# Reshaping a minibinder against a NUDIX domain protein

The target is a NUDIX domain-containing protein from Bacillales.

Target sequence: MNFPVSIKGIIIREDNVLLLKNERNEWELPGGRLEKGEAPQKCLIREIKEELNIDCTVKQLVDTWVYEVLPGKQVFIVIYYCECDDFSQLKISEEHVEYGWVSLSKLKQSQIPEGYLNSIFKVI

The site is a patch of beta strands bordered by loops and helix. A 79-residue minibinder meets it with its third and fourth helices.

Starting binder: DVLKRLMALFEELRKMGKSPEGIVSILSRFLERNLDKIKDKNLRRILRNIVIFYEQNGPESAEQLYNVFKEFLEELKRR

Backbone model:
């Protein structure tokens, strides 16, 4: 049985959170699968650089979440708070559809899985 | 108290040369018996979800969970 572990990062700028839109038209936190032997913080830095072309510092672990994406298909989500000083080079990879700075005040109106929503509100 | 015991157990098992799988198994069993004694709700949820995921996925998840456990316990030492 092969259940992936994903490392996700919360990045906030001026009351907005940085999100990626997935193929289901839902917002999700940036990040990705933890590779074998890889440290979670290194994974997150690597994935955010690949997805958004920005350099972050990984801060505290905020939450974990066993996310059942489909019946019988689970992903273990590990969520960190992250800080980034420079967004001038921000560029979504060709493999992703869209990114956005979503207002914290409008976040509950957005299509975002509850686990991400709950984690974001723990850091504000 | 329970978190200090967890951290001490982790270090002891590493010094004994236990495999990542062995360490995760033992830590998970310790947590099963002691999670309710952790008063911090956020820390309790974090640790509970690790245990749940290990129970559902068994040895195949152990190496990934070991790295998550290790980083989390190192962070707790800093708190």
């Amino acid at each position: 049985m092969n259940f992936p572990v994903s490392i996700k990062g919360i990045i906030i700028r001026e009351d907005n959170v940085l999100l990626l839109k997935n193929e289901r038209n839902e917002w999700e936190l940036p990040g990705g699968r933890l590779e074998k032997g890889e440290a979670p913080q290194k994974c997150l830095i690597r994935e955010i650089k690949e997805e958004l072309n920005i350099d972050c510092t990984v801060k505290q672990l905020v939450d974990t979440w066993v996310y059942e994406v489909l019946p019988g298909k689970q992903v273990f989500i590990v969520i960190y708070y992250c800080e980034c000083d420079d967004f001038s080079q921000l560029k979504i990879s060709e493999e992703h559809v869209e990114y956005g700075w979503v207002s914290l005040s409008k976040l509950k109106q957005s299509q975002i899985p509850e686990g991400y929503l709950n984690s974001i509100f723990k850091v504000i | 108290d329970v978190l200090k015991r967890l951290m001490a157990l982790f270090e002891e098992l590493r010094k004994m040369g236990k495999s990542p799988e062995g360490i995760v198994s033992i830590l998970s069993r310790f947590l099963e018996r002691n999670l309710d004694k952790i008063k911090d709700k956020n820390l309790r949820r974090i640790l509970r979800n690790i245990v749940i995921f290990y129970e559902q996925n068994g040895p195949e998840s152990a190496e990934q969970l070991y790295n998550v456990f290790k980083e989390f316990l190192e962070e707790l030492k800093r708190r």

None of these binders has been made or tested, so every structure and outcome here is computed.

On the target, Phe3, Leu61, Val66, Phe76 and Val78 offer nonpolar surface, with Asp63 and Thr64 as polar partners and the stretch from Leu34 to Gln41 along one edge. Mutations always refer to the binder. Each design is compared with its parent, the best design up to that point.

1. For N67E, the predicted binding verdict is strongly favorable. On helix 4, Asn67 lies against the target's Pro40, while the longer glutamate reaches Gly37. Over on helix 3, Phe53 and Asn57 pick up the target's Gln74, although Glu60 loses its hydrogen bond to the target's Met1. Glu67 forms no salt bridge, so the gain may come from a small reseating of the binder. This design becomes the parent.

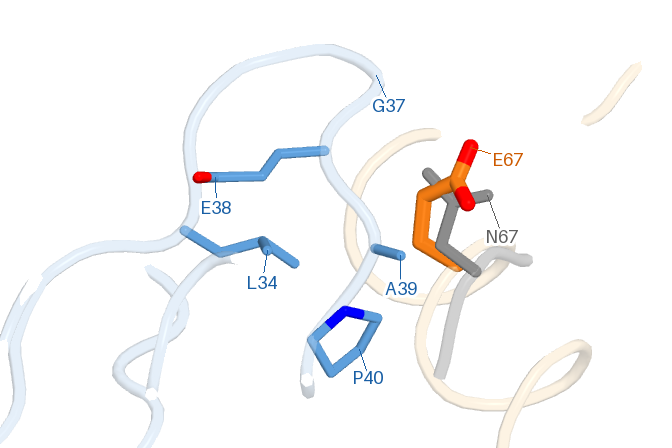
N67E beside the target's Gly37 and Pro40, with the old side chain in gray, the new one in orange and target residues in blue. These views use one predicted model apiece and draw its polar contacts as dashes; some don't hold up in repeat predictions, and the text doesn't count them.

2. With N57M/L65W in place, the target is predicted to be engaged far worse than by the parent. Asn57 had touched the target's Phe3 and hydrogen-bonded to Gln74, and Leu65 had rested against Phe76. Methionine gives up the polar amide and tryptophan may crowd the interface, but the binder can no longer be placed reliably, so neither explanation can be checked. The parent stays.

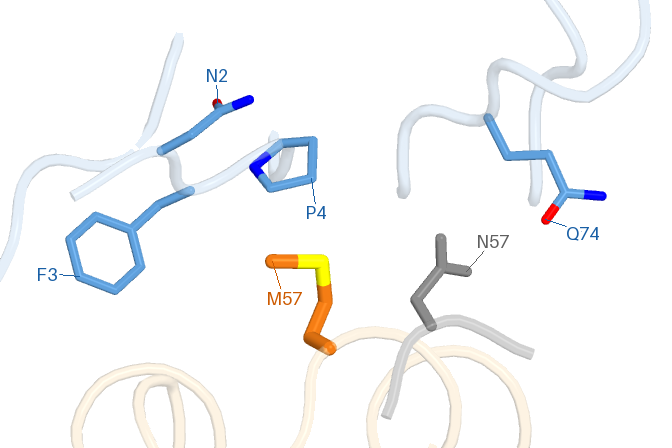
N57M near the target's Phe3 and Gln74.

3. Next is F53W/E67H, with a predicted gain of affinity. Trp53 meets the same target residues as the phenylalanine: Phe3, Val66, Gln74, Val75 and Phe76. His67 keeps Gly37 and adds Pro40. The binder's Glu63 gains a hydrogen bond to the Gly37 backbone, while Gln56 and Asn57 lose theirs to Gln74. A larger ring plausibly covers this mostly nonpolar patch better, but either mutation could be responsible. Both are carried forward.

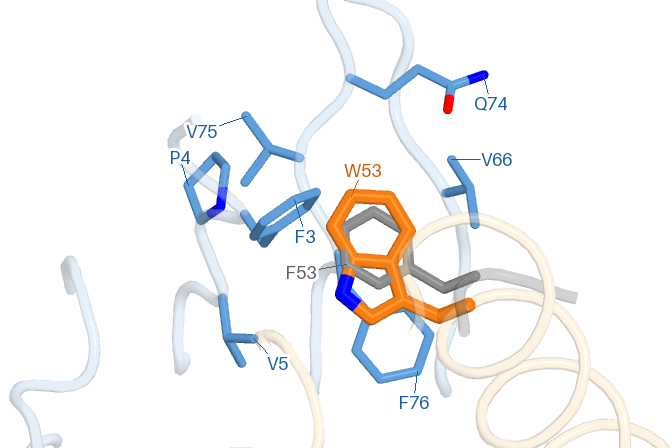
F53W among the target's Phe3, Val66, Gln74, Val75 and Phe76.

4. Looking at E71A, the computed verdict is favorable. Glu71 spans the target's Ala39, Pro40 and Gln41 and hydrogen-bonds to the Gln41 backbone, whereas alanine touches only Pro40. Why give up contacts and improve? Perhaps confining a flexible, charged side chain costs more than that bond repays, and alanine also suits a helix. Ala71 joins the parent.

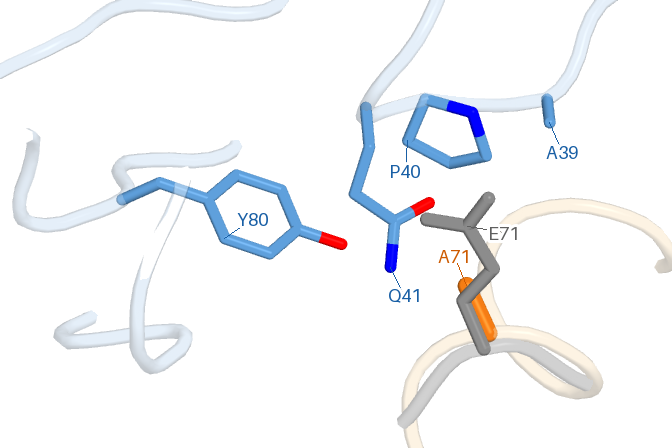
E71A next to the target's Ala39, Pro40 and Gln41.

5. With A71Y/E75Q, modelled engagement is far worse than the parent's. Tyr71 regains the target's Ala39 and Gln41, and Gln75 adds a hydrogen bond to the Lys59 backbone while keeping the one to Leu61. The binder's Arg79, however, loses its own bond to the Leu61 backbone. Tyrosine may be too bulky here, though the two mutations cannot be separated. Neither is kept.

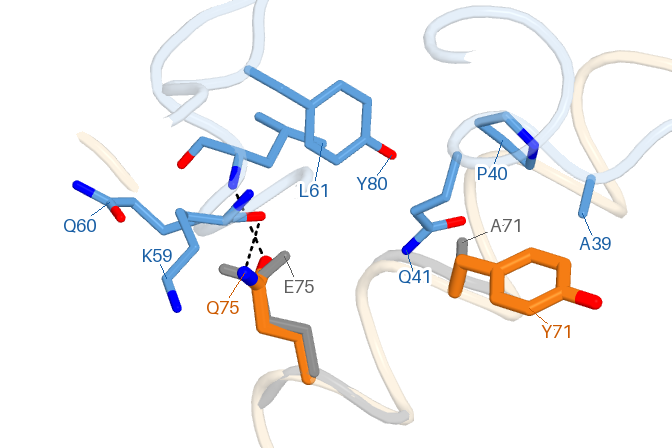
A71Y/E75Q with the target's Pro40, Gln41, Lys59 and Leu61.

6. For E75Q/R79W, the prediction is a loss of affinity. Gln75 holds the target's Gln60 and Leu61 much as the glutamate does. At the binder's tip, Arg79 had hydrogen-bonded to the Leu61 backbone, and tryptophan finds no lasting partner. A large hydrophobic group likely offers little when it has nothing to lie against. The parent is unchanged.

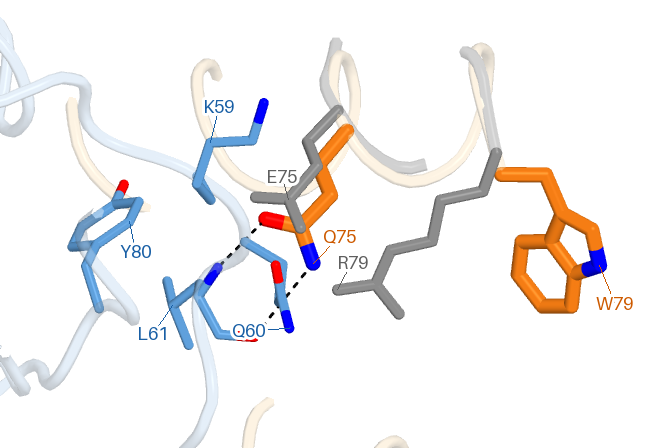
E75Q/R79W near the target's Gln60 and Leu61.

7. The predicted verdict on F72H/E75K is strongly unfavorable. In the parent, Phe72 covers the target's Leu61 and Glu75 hydrogen-bonds to that residue's backbone. The mutant has no trustworthy bound arrangement to inspect. Making the ring polar while reversing the nearby charge could undermine both ways of holding Leu61. Both mutations are dropped.

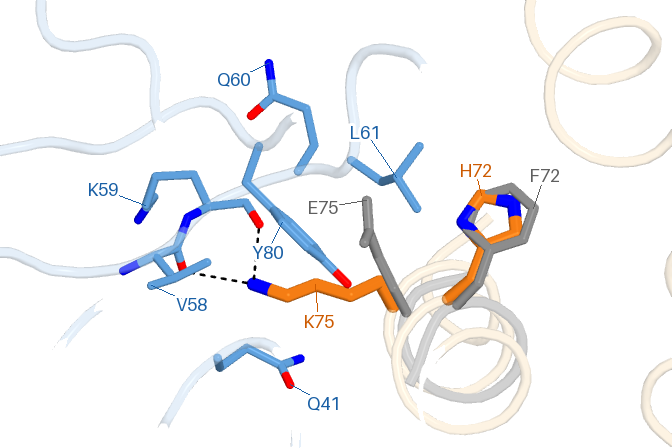
F72H/E75K around the target's Lys59, Gln60 and Leu61.

8. With Q64E/E75Q, the binder is expected to engage the target far less well. Gln64 lies against the target's Val5 and Leu34 and hydrogen-bonds to the Leu34 backbone. Glu64 stays there and also touches Met1, but loses the bond and sets a charge against nonpolar side chains, which is probably costly. Gln75 keeps its contacts, while Arg79 again lets go of Leu61. The parent stands.

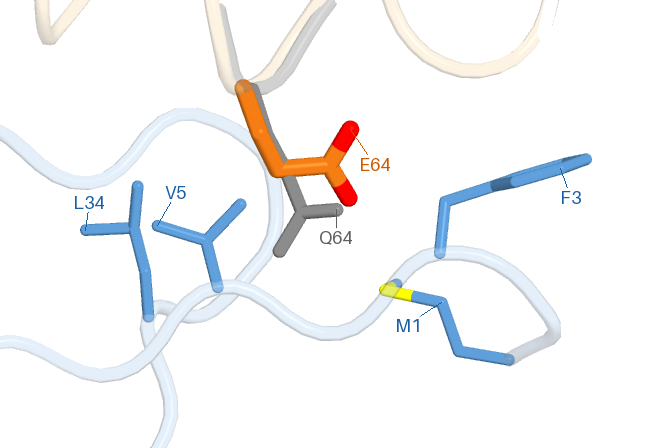
Q64E by the target's Met1, Val5 and Leu34.

9. I50W/E63W gives a large predicted loss of affinity. Trp50 touches the target's Phe76, as isoleucine does. Glu63 had met Lys36 and the Gly37 backbone, but Trp63 makes no persistent contact. The binder's Asn42 gains hydrogen bonds to Val62 and Lys122, Asn49 leaves Phe76, and Gln64 switches its backbone partner from Leu34 to Phe3. The added bulk may be shifting the helices. Neither tryptophan is kept.

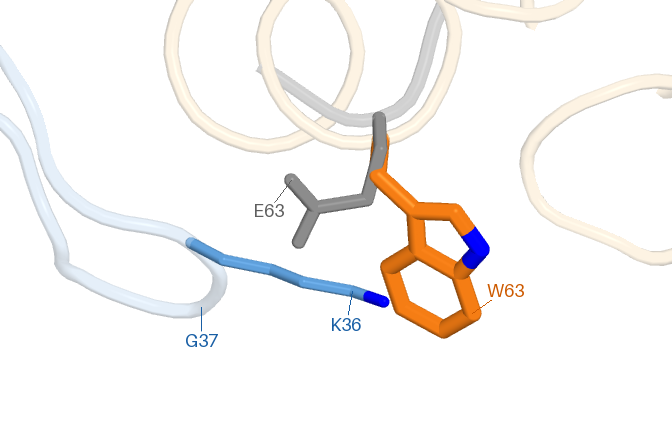
E63W near the target's Lys36 and Gly37.

10. For I46Q/R79Y, the computed binding verdict is strongly unfavorable. Ile46 had rested against the target's Leu61 and Asp63, with a backbone hydrogen bond to Thr64, and Arg79 had bonded to Leu61. The mutant's position on the target is too uncertain to read. A polar glutamine could be a poor neighbor for Leu61, and tyrosine may not replace arginine's bond. The parent remains.

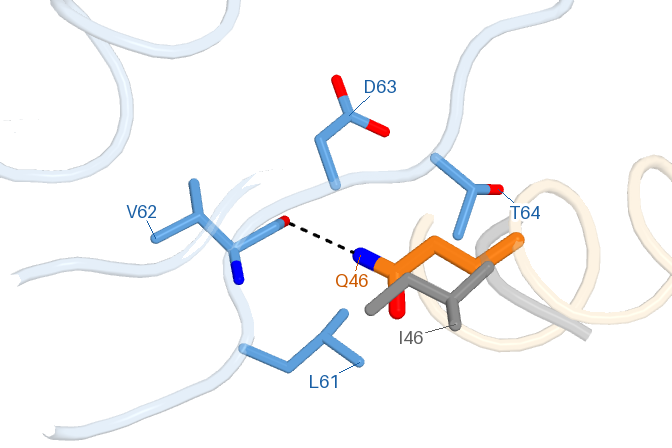
I46Q alongside the target's Leu61, Asp63 and Thr64.

11. With W53L/F72V in place, predicted engagement falls far below the parent's. Leu53 keeps the target's Phe3, Val66 and Phe76 but no longer reaches Gln74 or Val75. Val72 still touches Leu61, with a much smaller side chain. Despite some new contacts elsewhere, Ile46 and Glu63 lose their hydrogen bonds to Thr64 and Gly37. Shrinking both aromatics probably leaves the interface underfilled, and the design is set aside.

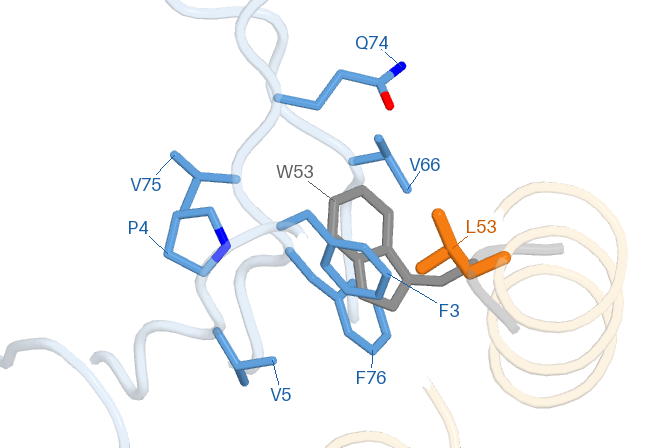
W53L among the target's Phe3, Val66, Gln74, Val75 and Phe76.

12. For I50M/Q64S, the predicted outcome is a gain of affinity. Met50 takes over isoleucine's contact with the target's Phe76. Ser64 only grazes Phe3, Val5 and Leu34, giving up glutamine's hydrogen bond. The binder's Ile46 adds Val62, while Asn49 loses a hydrogen bond to Thr64 and Glu63 leaves Lys36. The contacts do not account for the gain, though a flexible methionine or a smaller residue at 64 might ease the fit. This is the new parent.

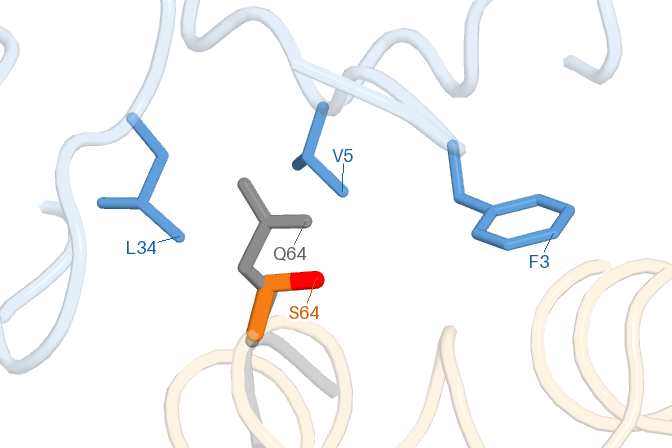
Q64S near the target's Phe3, Val5 and Leu34.

13. Looking at L6A/E75Q, the predicted verdict is unfavorable. Position 6, on helix 1, stays off the target as either leucine or alanine, so any effect is probably through the binder's own fold. Gln75 hydrogen-bonds to the target's Lys59 and Leu61 backbones but no longer nestles against Leu61, and Arg79 loses its bond once more. The parent is retained.

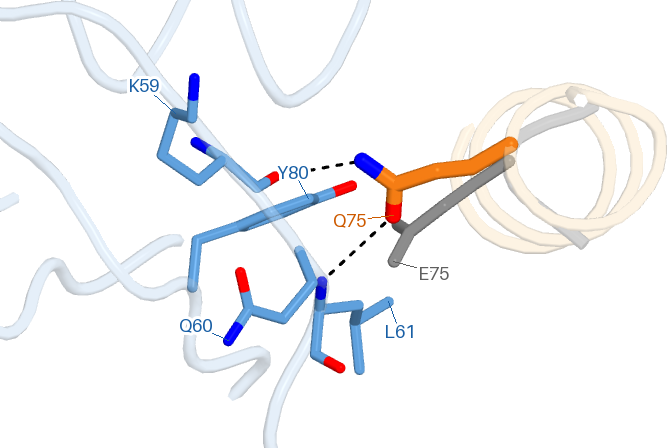
E75Q beside the target's Lys59, Gln60 and Leu61.

14. With H67E, the target is predicted to be engaged about as well as by the parent. Both side chains touch the target's Gly37, and the binder's Glu63 trades its hydrogen bond to Gly37 for contact with Lys36. The tie suggests that Trp53 supplied the gain in design 3, although the surrounding sequence has since changed. His67 stays.

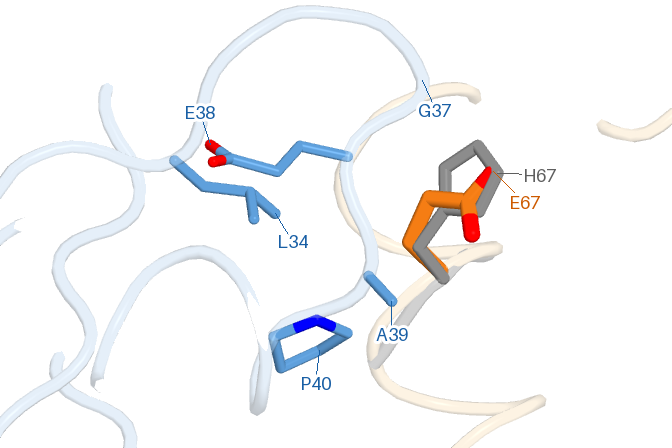
H67E next to the target's Gly37 and Pro40.

15. N42M/E60D brings a predicted loss of affinity. Asn42 brushes the target's Lys122, and methionine only skims Val62. Asp60 still meets Phe3, while Glu63 loses its hydrogen bond to Gly37. These small changes explain little, though aspartate's shorter reach and weaker helix preference could contribute. Neither mutation is adopted.

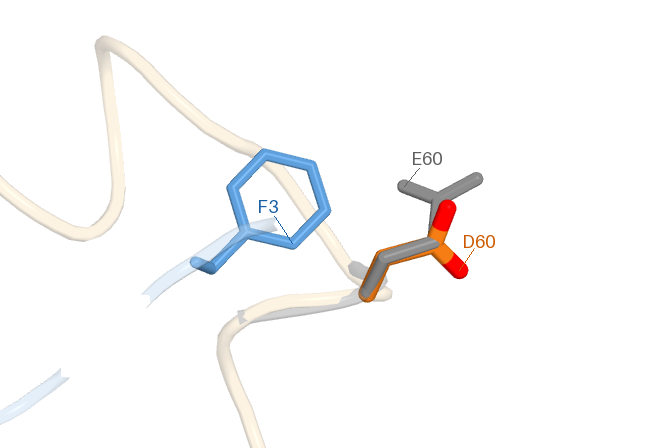
E60D against the target's Phe3.

16. For E75Q alone, the computed verdict is unfavorable. Glutamine keeps the contacts with the target's Gln60 and Leu61, including the backbone hydrogen bond. Yet Arg79 loses its bond to Leu61, as it does whenever Gln75 accompanies it. Glu75 sits about one helical turn from Arg79, so its negative charge may hold the arginine in position. This mutation likely contributes to the earlier losses that include it, and the parent stays.

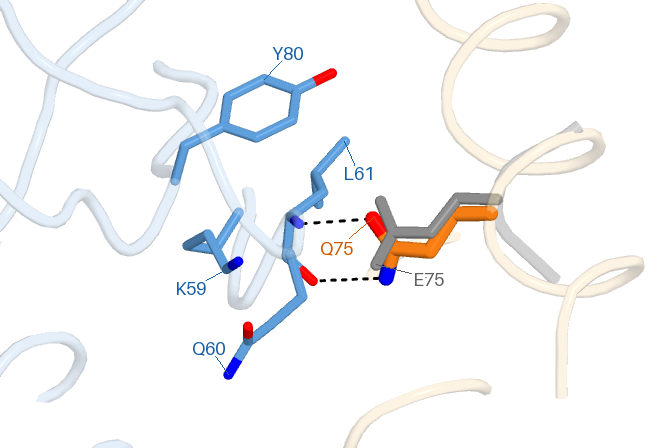
E75Q with the target's Lys59, Gln60 and Leu61.

The best overall is design 12, predicted to bind far better than the start. It carries I50M/F53W/Q64S/N67H/E71A, and its modelled interface is a confident one.

Final binder: DVLKRLMALFEELRKMGKSPEGIVSILSRFLERNLDKIKDKNLRRILRNMVIWYEQNGPESAESLYHVFKAFLEELKRR

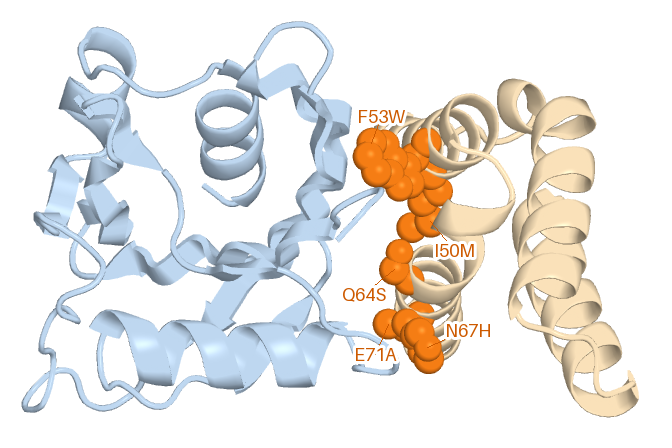
The final complex, with the target in pale blue, the binder in pale orange and side chains that differ from the start as orange spheres.

So what does this target want? The predictions favor a well-filled nonpolar center: a large aromatic at binder position 53 over the target's Phe3, Val66 and Phe76, with Met50 and Leu65 against Phe76, Val68 against Val78, and Ile46 and Phe72 against Leu61. Around it, the binder's Arg45 forms a salt bridge with Asp63, Asn49 bonds to the Thr64 backbone, Glu63 to the Gly37 backbone, and Glu75 and Arg79 to the Leu61 backbone.

Along the target's Leu34 to Gln41 edge, the predictions favor alanine at 71 and histidine or glutamate at 67, and they accept serine at 64. They argue against removing the charge at 75. Less certainly, since these mutations come in pairs, they also argue against shrinking the aromatics at 53 and 72, making 46 or 72 polar, putting a charge at 64, or adding bulky aromatics at 50, 63, 65, 71 or 79.